# Mutating a minibinder against a Rikenellaceae protein

Target, a predicted transcriptional regulator from Rikenellaceae: MNTKITELTRGEEEIMQILWRLGDAVVNDIIARTDEPHPKYTTVATFLKILENKGFVSHTAEGKSHRYFPLIGREEYARGVMSSMLSSYFDGSLAQLVSFFSRHENISAREMDEILEIMRNAKK

Starting minibinder: SKEKEEIKKEILEEAKKNFKKSLEIAKKFEKNPDSADEVLKELLEERKDFKENIVEKAKELGDPKLKKRVIAYLILGIILYYFVLIDDNN

This is the structural model for those sequences.
Amino acid sequence: MNTKITELTRGEEEIMQILWRLGDAVVNDIIARTDEPHPKYTTVATFLKILENKGFVSHTAEGKSHRYFPLIGREEYARGVMSSMLSSYFDGSLAQLVSFFSRHENISAREMDEILEIMRNAKK
Amino acid sequence: SKEKEEIKKEILEEAKKNFKKSLEIAKKFEKNPDSADEVLKELLEERKDFKENIVEKAKELGDPKLKKRVIAYLILGIILYYFVLIDDNN
Repeated sequence: MNTKITELTRGEEEIMQILWRLGDAVVNDIIARTDEPHPKYTTVATFLKILENKGFVSHTAEGKSHRYFPLIGREEYARGVMSSMLSSYFDGSLAQLVSFFSRHENISAREMDEILEIMRNAKK
Repeated sequence: SKEKEEIKKEILEEAKKNFKKSLEIAKKFEKNPDSADEVLKELLEERKDFKENIVEKAKELGDPKLKKRVIAYLILGIILYYFVLIDDNN
């Protein structure tokens, strides 16, 4: 468990999404799963190094290359980011976020019900 | 000033509009779980728009109350994204 997980950049998160699906991968496997235009090998390798320094991935040797795998699961990452943001702005409380909208943001009762339903489903 | 207050009002209206659009996108996933990849991509595009066009404008004004309100909308959009991400099972 990390005491503070901050949100990854778009490129970093795209790589993590691929790794969470594959379980482990070498750089070329990751490139094959990206949308066109595909990133350069060195770009993906740089993102993987950044992710490793951040504690999100590790690797094993495979010949002269590395096979990367996630250290942090998808659910752990998502909950960590949400917790960090709530801690920074709403004292770690989703209820305070909801209360803030009810008091300050003319959001209809129907819209509040939709938000609460989505949040209830996400607590799984 | 009056101009500054009108700009703050516009920023908040755009933030609410962006969140409502993101909510409709997330509802596509609830109706059709097979759409997860498309929904995740759409939510990220809305978040990028929000950061570049709404958060940046709010930061330029330097009003802490405006910033807190805009960040609340950002957090809600991020929660929608991570709800879909967790439930995707991919």

All structures and mutation effects were inferred from computed models, not measured.

## 1. L76R+D87E

The predicted effect of L76R+D87E on binding was unfavorable. On binder helix 3, L76 had rested against target F101, while D87 only grazed target K124. The mutant could not be placed reliably, perhaps because arginine brought charge into a hydrophobic patch.

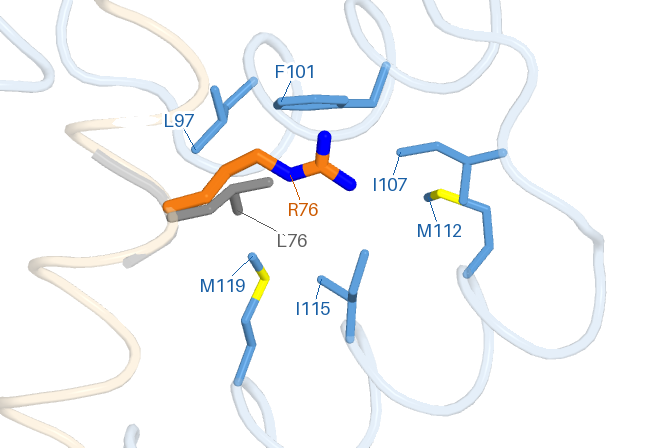
L76R overlaid on the earlier pose near target L97, F101 and I115, with the old side chain gray, the new one orange and target residues blue. The close-ups each come from a single predicted structure, whose polar contacts are dashed; the description keeps to bonds found in a majority of the models.

## 2. K20E+Y82K

Owing to K20E+Y82K, the modelled complex weakened. Binder K20 had paired with target E111, and binder Y82 had hydrogen-bonded to target E7, E13 and Y77 while contacting A78, V81 and M82. No dependable pose emerged; either charge reversal or loss of the ring could have been responsible.

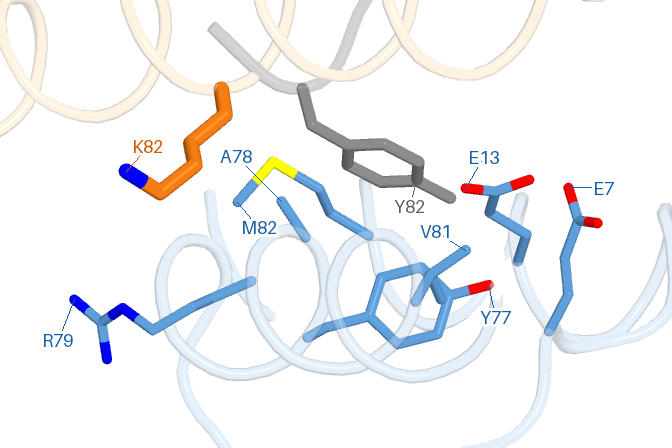
Y82K among target E7, E13, Y77 and M82.

## 3. K27H+E30D

Predicted affinity for K27H+E30D was compromised. On binder helix 1, K27 had formed a salt bridge with target E114, and E30 had brushed target I118 and N121. The new pose was uncertain, but a shorter, mostly neutral histidine would probably not sustain that bridge.

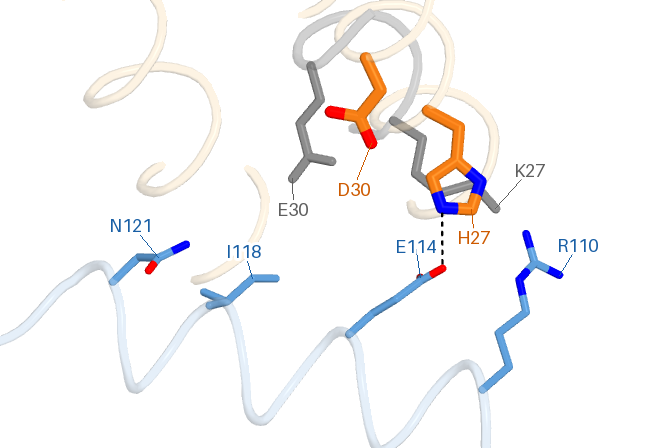
K27H+E30D near target E114, I118 and N121.

## 4. E30D+Y73E+L85V

With E30D+Y73E+L85V, the binder was expected to engage the target less readily. Binder Y73 had leaned on target F101 and hydrogen-bonded to E105; binder L85 had touched target Q17 and R74, whereas binder E30 made little contact. Glutamate at 73 may have repelled target E105, though three mutations and an unresolved pose left the cause open.

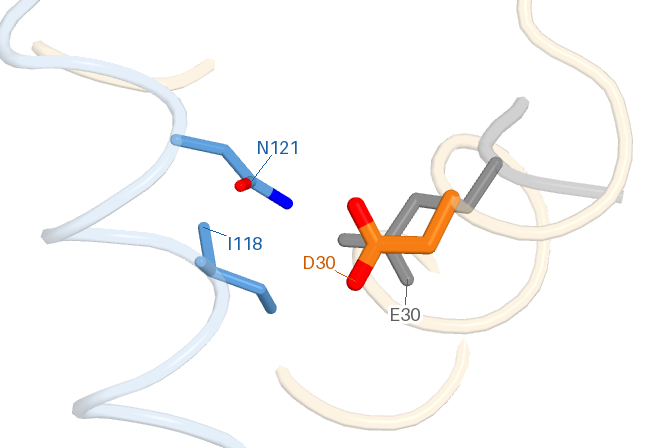
E30D overlaid on the earlier pose beside target I118 and N121.

## 5. L23I+L76F

L23I+L76F made predicted binding about the same, so the starting sequence remained the working design. Binder residue 23 exchanged target E114 and I118 for I115. The larger F76 kept target F101 and also reached L97, I115 and M119. The patch seemed to accept an aromatic ring, but the added contacts brought no net benefit.

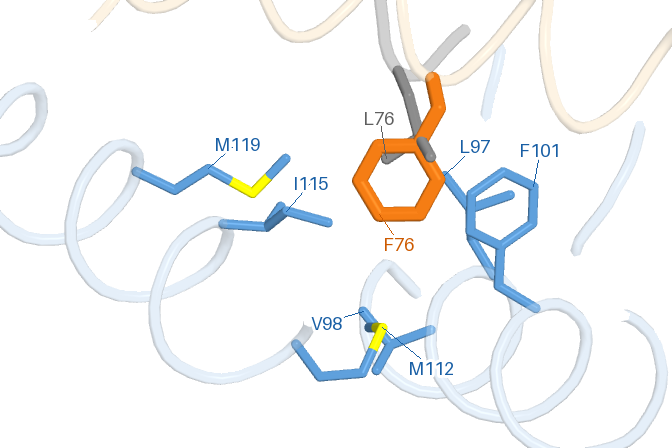
L76F among target L97, F101, I115 and M119.

## 6. L44F+I86F

The computed effect of L44F+I86F was favorable, and this mutant became the working design. On binder helix 2, residue 44 moved from target R10 to E13, E14 and Q17; binder residue 86 moved from target A78 to E75. The pose shifted, bridging binder R47 to target E13 and binder K48 to target E7. The gain may have reflected this resettling rather than either ring alone.

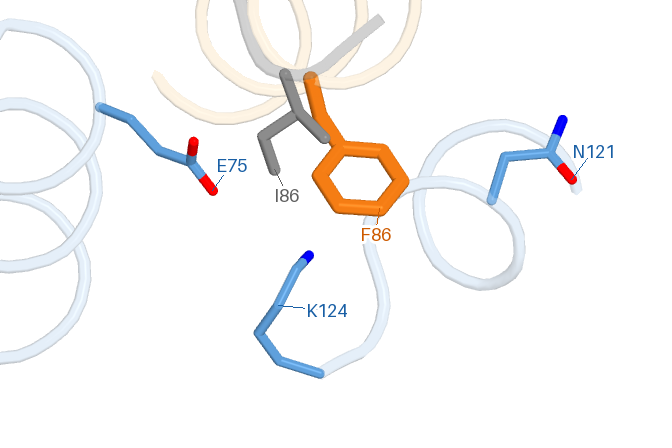
I86F near target E75, N121 and K124, with the old binder overlaid on the new pose.

## 7. E45L+L74M

Owing to E45L+L74M, the predicted complex weakened. Binder E45 had formed a salt bridge with target R10, whereas leucine found no lasting partner. Binder K41 also lost its bridge to target D35. Since residue 74 touched target M85 either way, the lost charge pairs seemed the likelier cause.

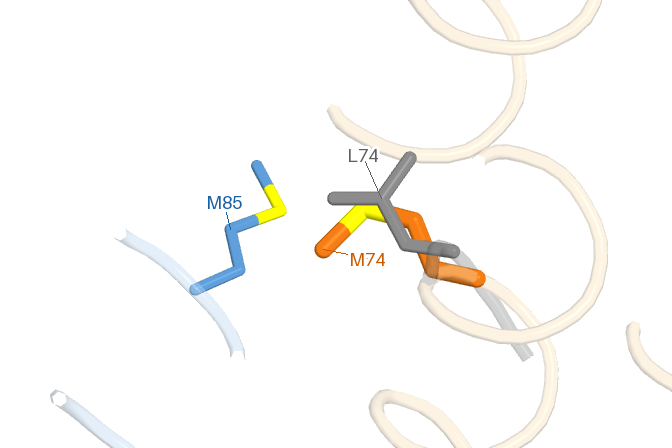
L74M beside target M85.

## 8. K51R+I75L+L76M

Modelled affinity for K51R+I75L+L76M improved, and all three mutations were carried forward. Binder R51 retained the bridge to target E7. L75 added target M82 to its contacts with M85, L86, F90 and L97, while M76 kept target F101 and traded I115 for L97 and M119. Better hydrophobic fit plausibly outweighed salt bridges lost by binder K41 and R47, though no mutation was isolated.

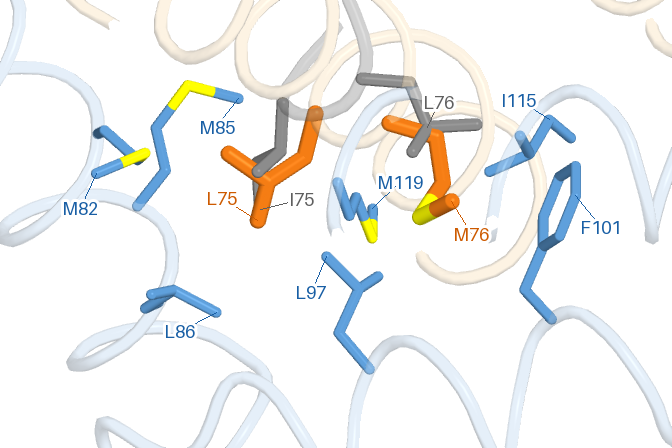
I75L+L76M among target M82, L86, L97, F101 and M119.

## 9. K48M+D87L

With K48M+D87L, the binder was predicted to bind more readily, and both mutations joined the working design. Binder residue 48 gave up bridges to target E7 and E13 and a hydrogen bond to the L8 backbone, keeping only its contact with R10. Binder L87 touched target N121 as well as A122. Restored bridges from binder K41 and R47 to target D35 and E7, respectively, may have helped compensate.

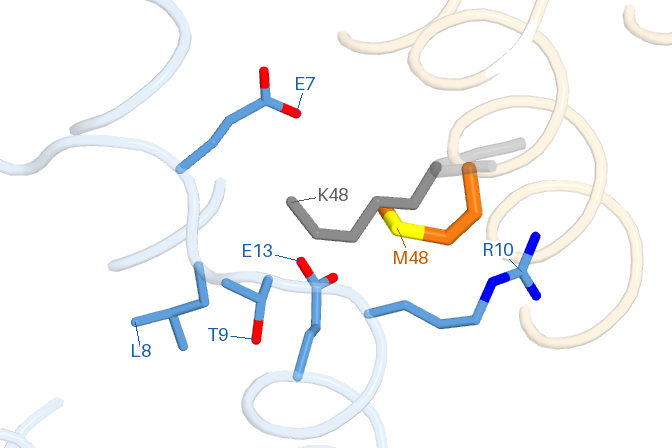
K48M near target E7, L8, R10 and E13.

## 10. M48V+K67I

M48V+K67I made predicted binding much weaker. Binder V48 still touched target R10, but I67 only skimmed target Y89, against which the lysine had lain. Binder I71 also lost target M85. Shorter, branched side chains may have fitted poorly, although these modest changes hardly explained so large a drop.

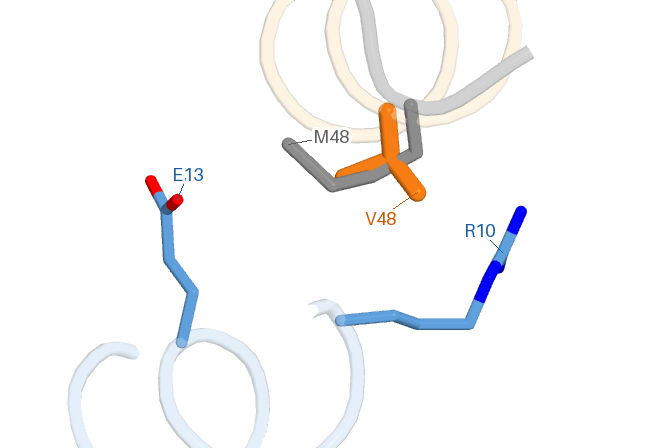
M48V beside target R10 and E13.

## 11. I71Y+Y73D+M76V

The predicted effect of I71Y+Y73D+M76V was strongly unfavorable. Binder Y71 kept target Y89 but lost M85. D73 lost the hydrogen bond to target E105, and V76 lost target L97 and I115, leaving both touching only F101. Thinner packing along helix 3 probably contributed, as might an acid near target E105.

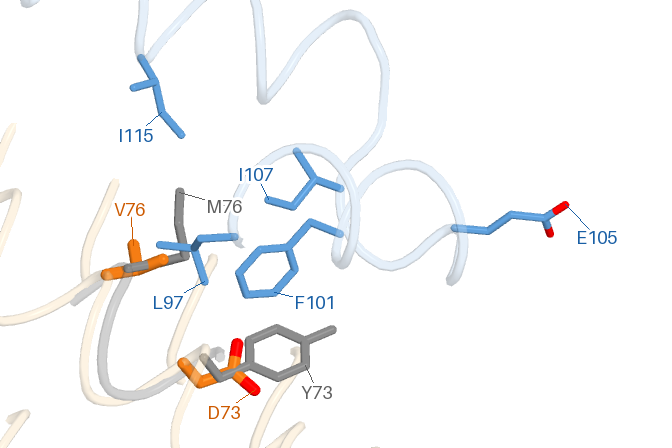
Y73D+M76V near target L97, F101, E105 and I115.

## 12. E45L+L75W

Owing to E45L+L75W, the modelled complex weakened sharply, leaving no trustworthy pose. Binder E45 had by then lain near the like-charged target D35, while binder L75 had nestled among target M82, M85, L86, F90 and L97. Tryptophan was plausibly too bulky there, although E45L had also appeared in an earlier unfavorable mutant.

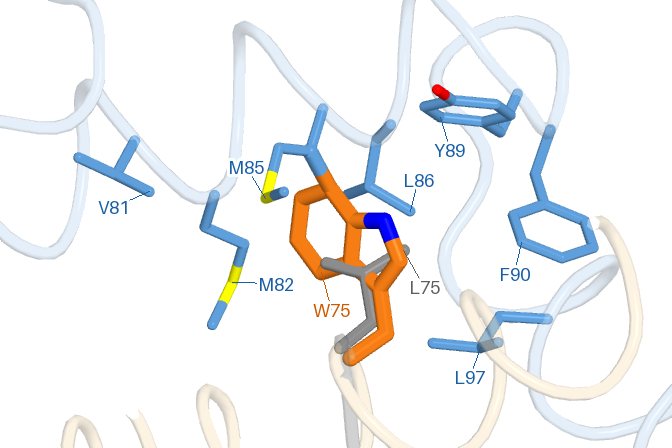
L75W among target M82, M85, L86, F90 and L97.

## 13. A72Y+I78W

Computed affinity for A72Y+I78W was severely compromised. Binder A72 had sat against target F90 and F100, and binder I78 against target M82 and M85. The mutant's placement was uncertain; two large rings may have kept helix 3 from seating closely.

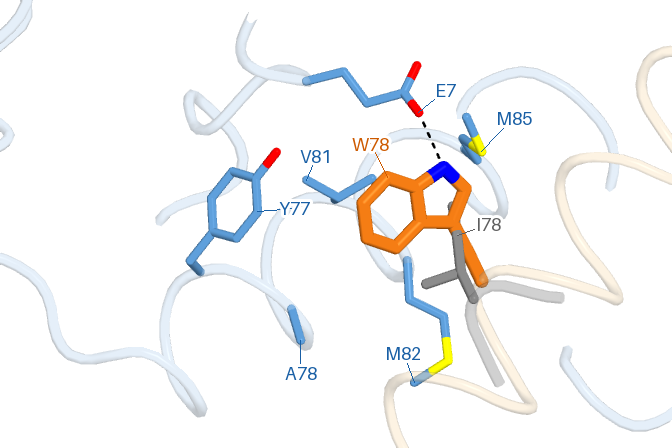
I78W near target V81, M82 and M85.

## 14. K16R+E30L

With K16R+E30L, the binder was expected to bind more readily, and this mutant became the working design. Binder R16 preserved the lysine's hydrogen bond to the backbone of target N106. L30 settled against target I118, which glutamate had only brushed. That hydrophobic pairing offered a likely explanation, though neither mutation was tested alone.

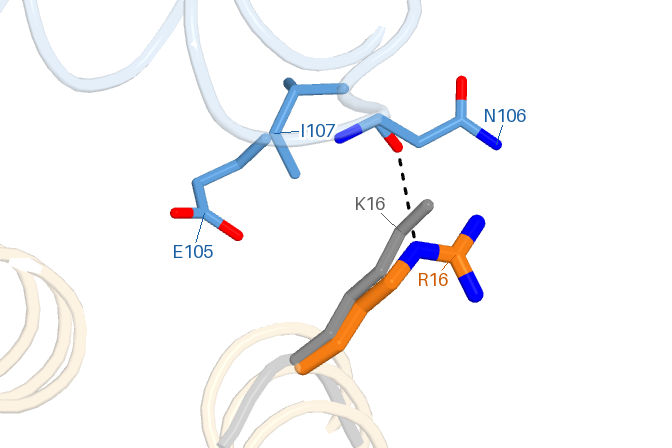
K16R beside target E105, N106 and I107.

## 15. L40E+I78S

L40E+I78S made modelled binding weaker. Binder residue 40, previously without a steady partner, gained a salt bridge to target R21. However, S78 lost target M85 and scarcely reached M82. The new charge pair apparently could not offset placing a small polar residue against two methionines.

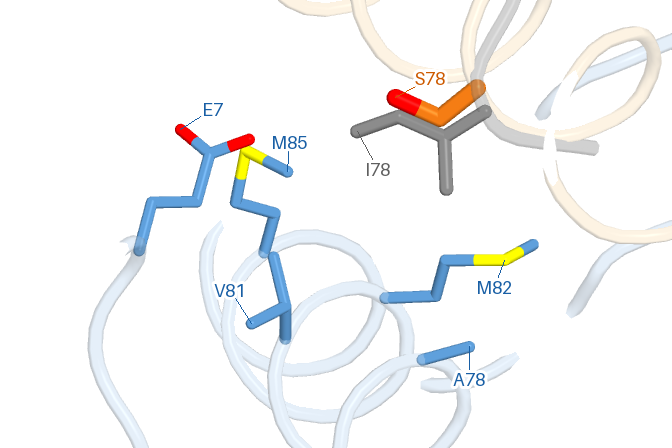
I78S near target V81, M82 and M85.

## 16. L30I+A72Y

The computed effect of L30I+A72Y was strongly unfavorable. Binder I30 lost the contact with target I118. Y72 added target F101 to F90 and F100, but binder K68 lost those last two and binder K67 lost target Y89. The tyrosine may have pushed its neighbors off the target, consistent with mutant 13.

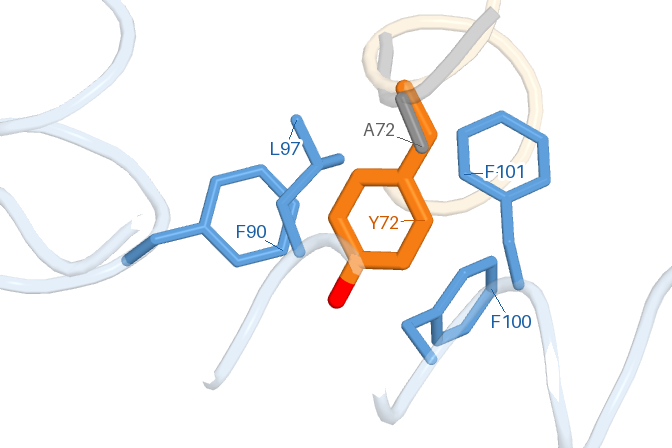
A72Y among target F90, F100 and F101.

## What the predictions favored

The best design was mutant 14, predicted to bind far better than the start. It carried K16R+E30L+L44F+K48M+K51R+I75L+L76M+I86F+D87L.

Final sequence: SKEKEEIKKEILEEARKNFKKSLEIAKKFLKNPDSADEVLKELFEERMDFRENIVEKAKELGDPKLKKRVIAYLLMGIILYYFVLFLDNN

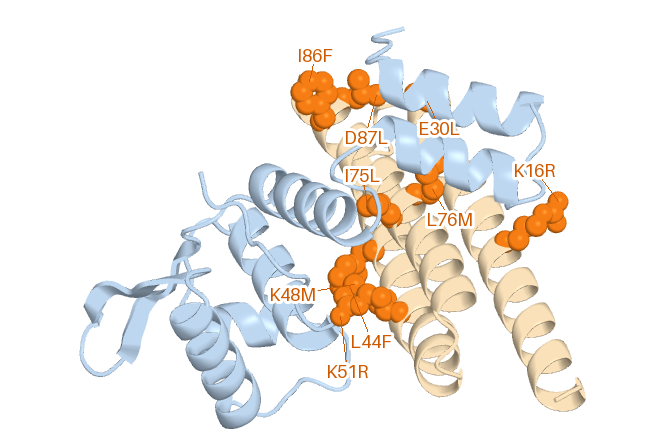
The final complex, with the target pale blue, the binder pale orange and side chains differing from the start as orange spheres.

Because mutations always came in groups, these preferences remained inferences. The predictions favored a closely fitted hydrophobic face on binder helix 3, against target M82, M85, F90, L97, F100 and F101. That meant a small alanine at 72, medium aliphatic side chains at 71, 75 and 78, and methionine at 76, where leucine and phenylalanine also appeared acceptable. Tyrosine suited binder positions 73 and 82.

Around this core, the models favored binder L30 against target I118, phenylalanines at 44 and 86, methionine at 48 and leucine at 87. Basic binder residues at 20 and 27 paired with target E111 and E114, and those at 47 and 51 with target E7, while binder E45 paired with target R10.

The predictions disfavored mutants with large rings at binder positions 72, 75 or 78, charges at 73, 76 or 82, or shortened side chains at 48, 67, 76 or 78. Extra contacts or a new salt bridge did not by themselves ensure stronger predicted binding.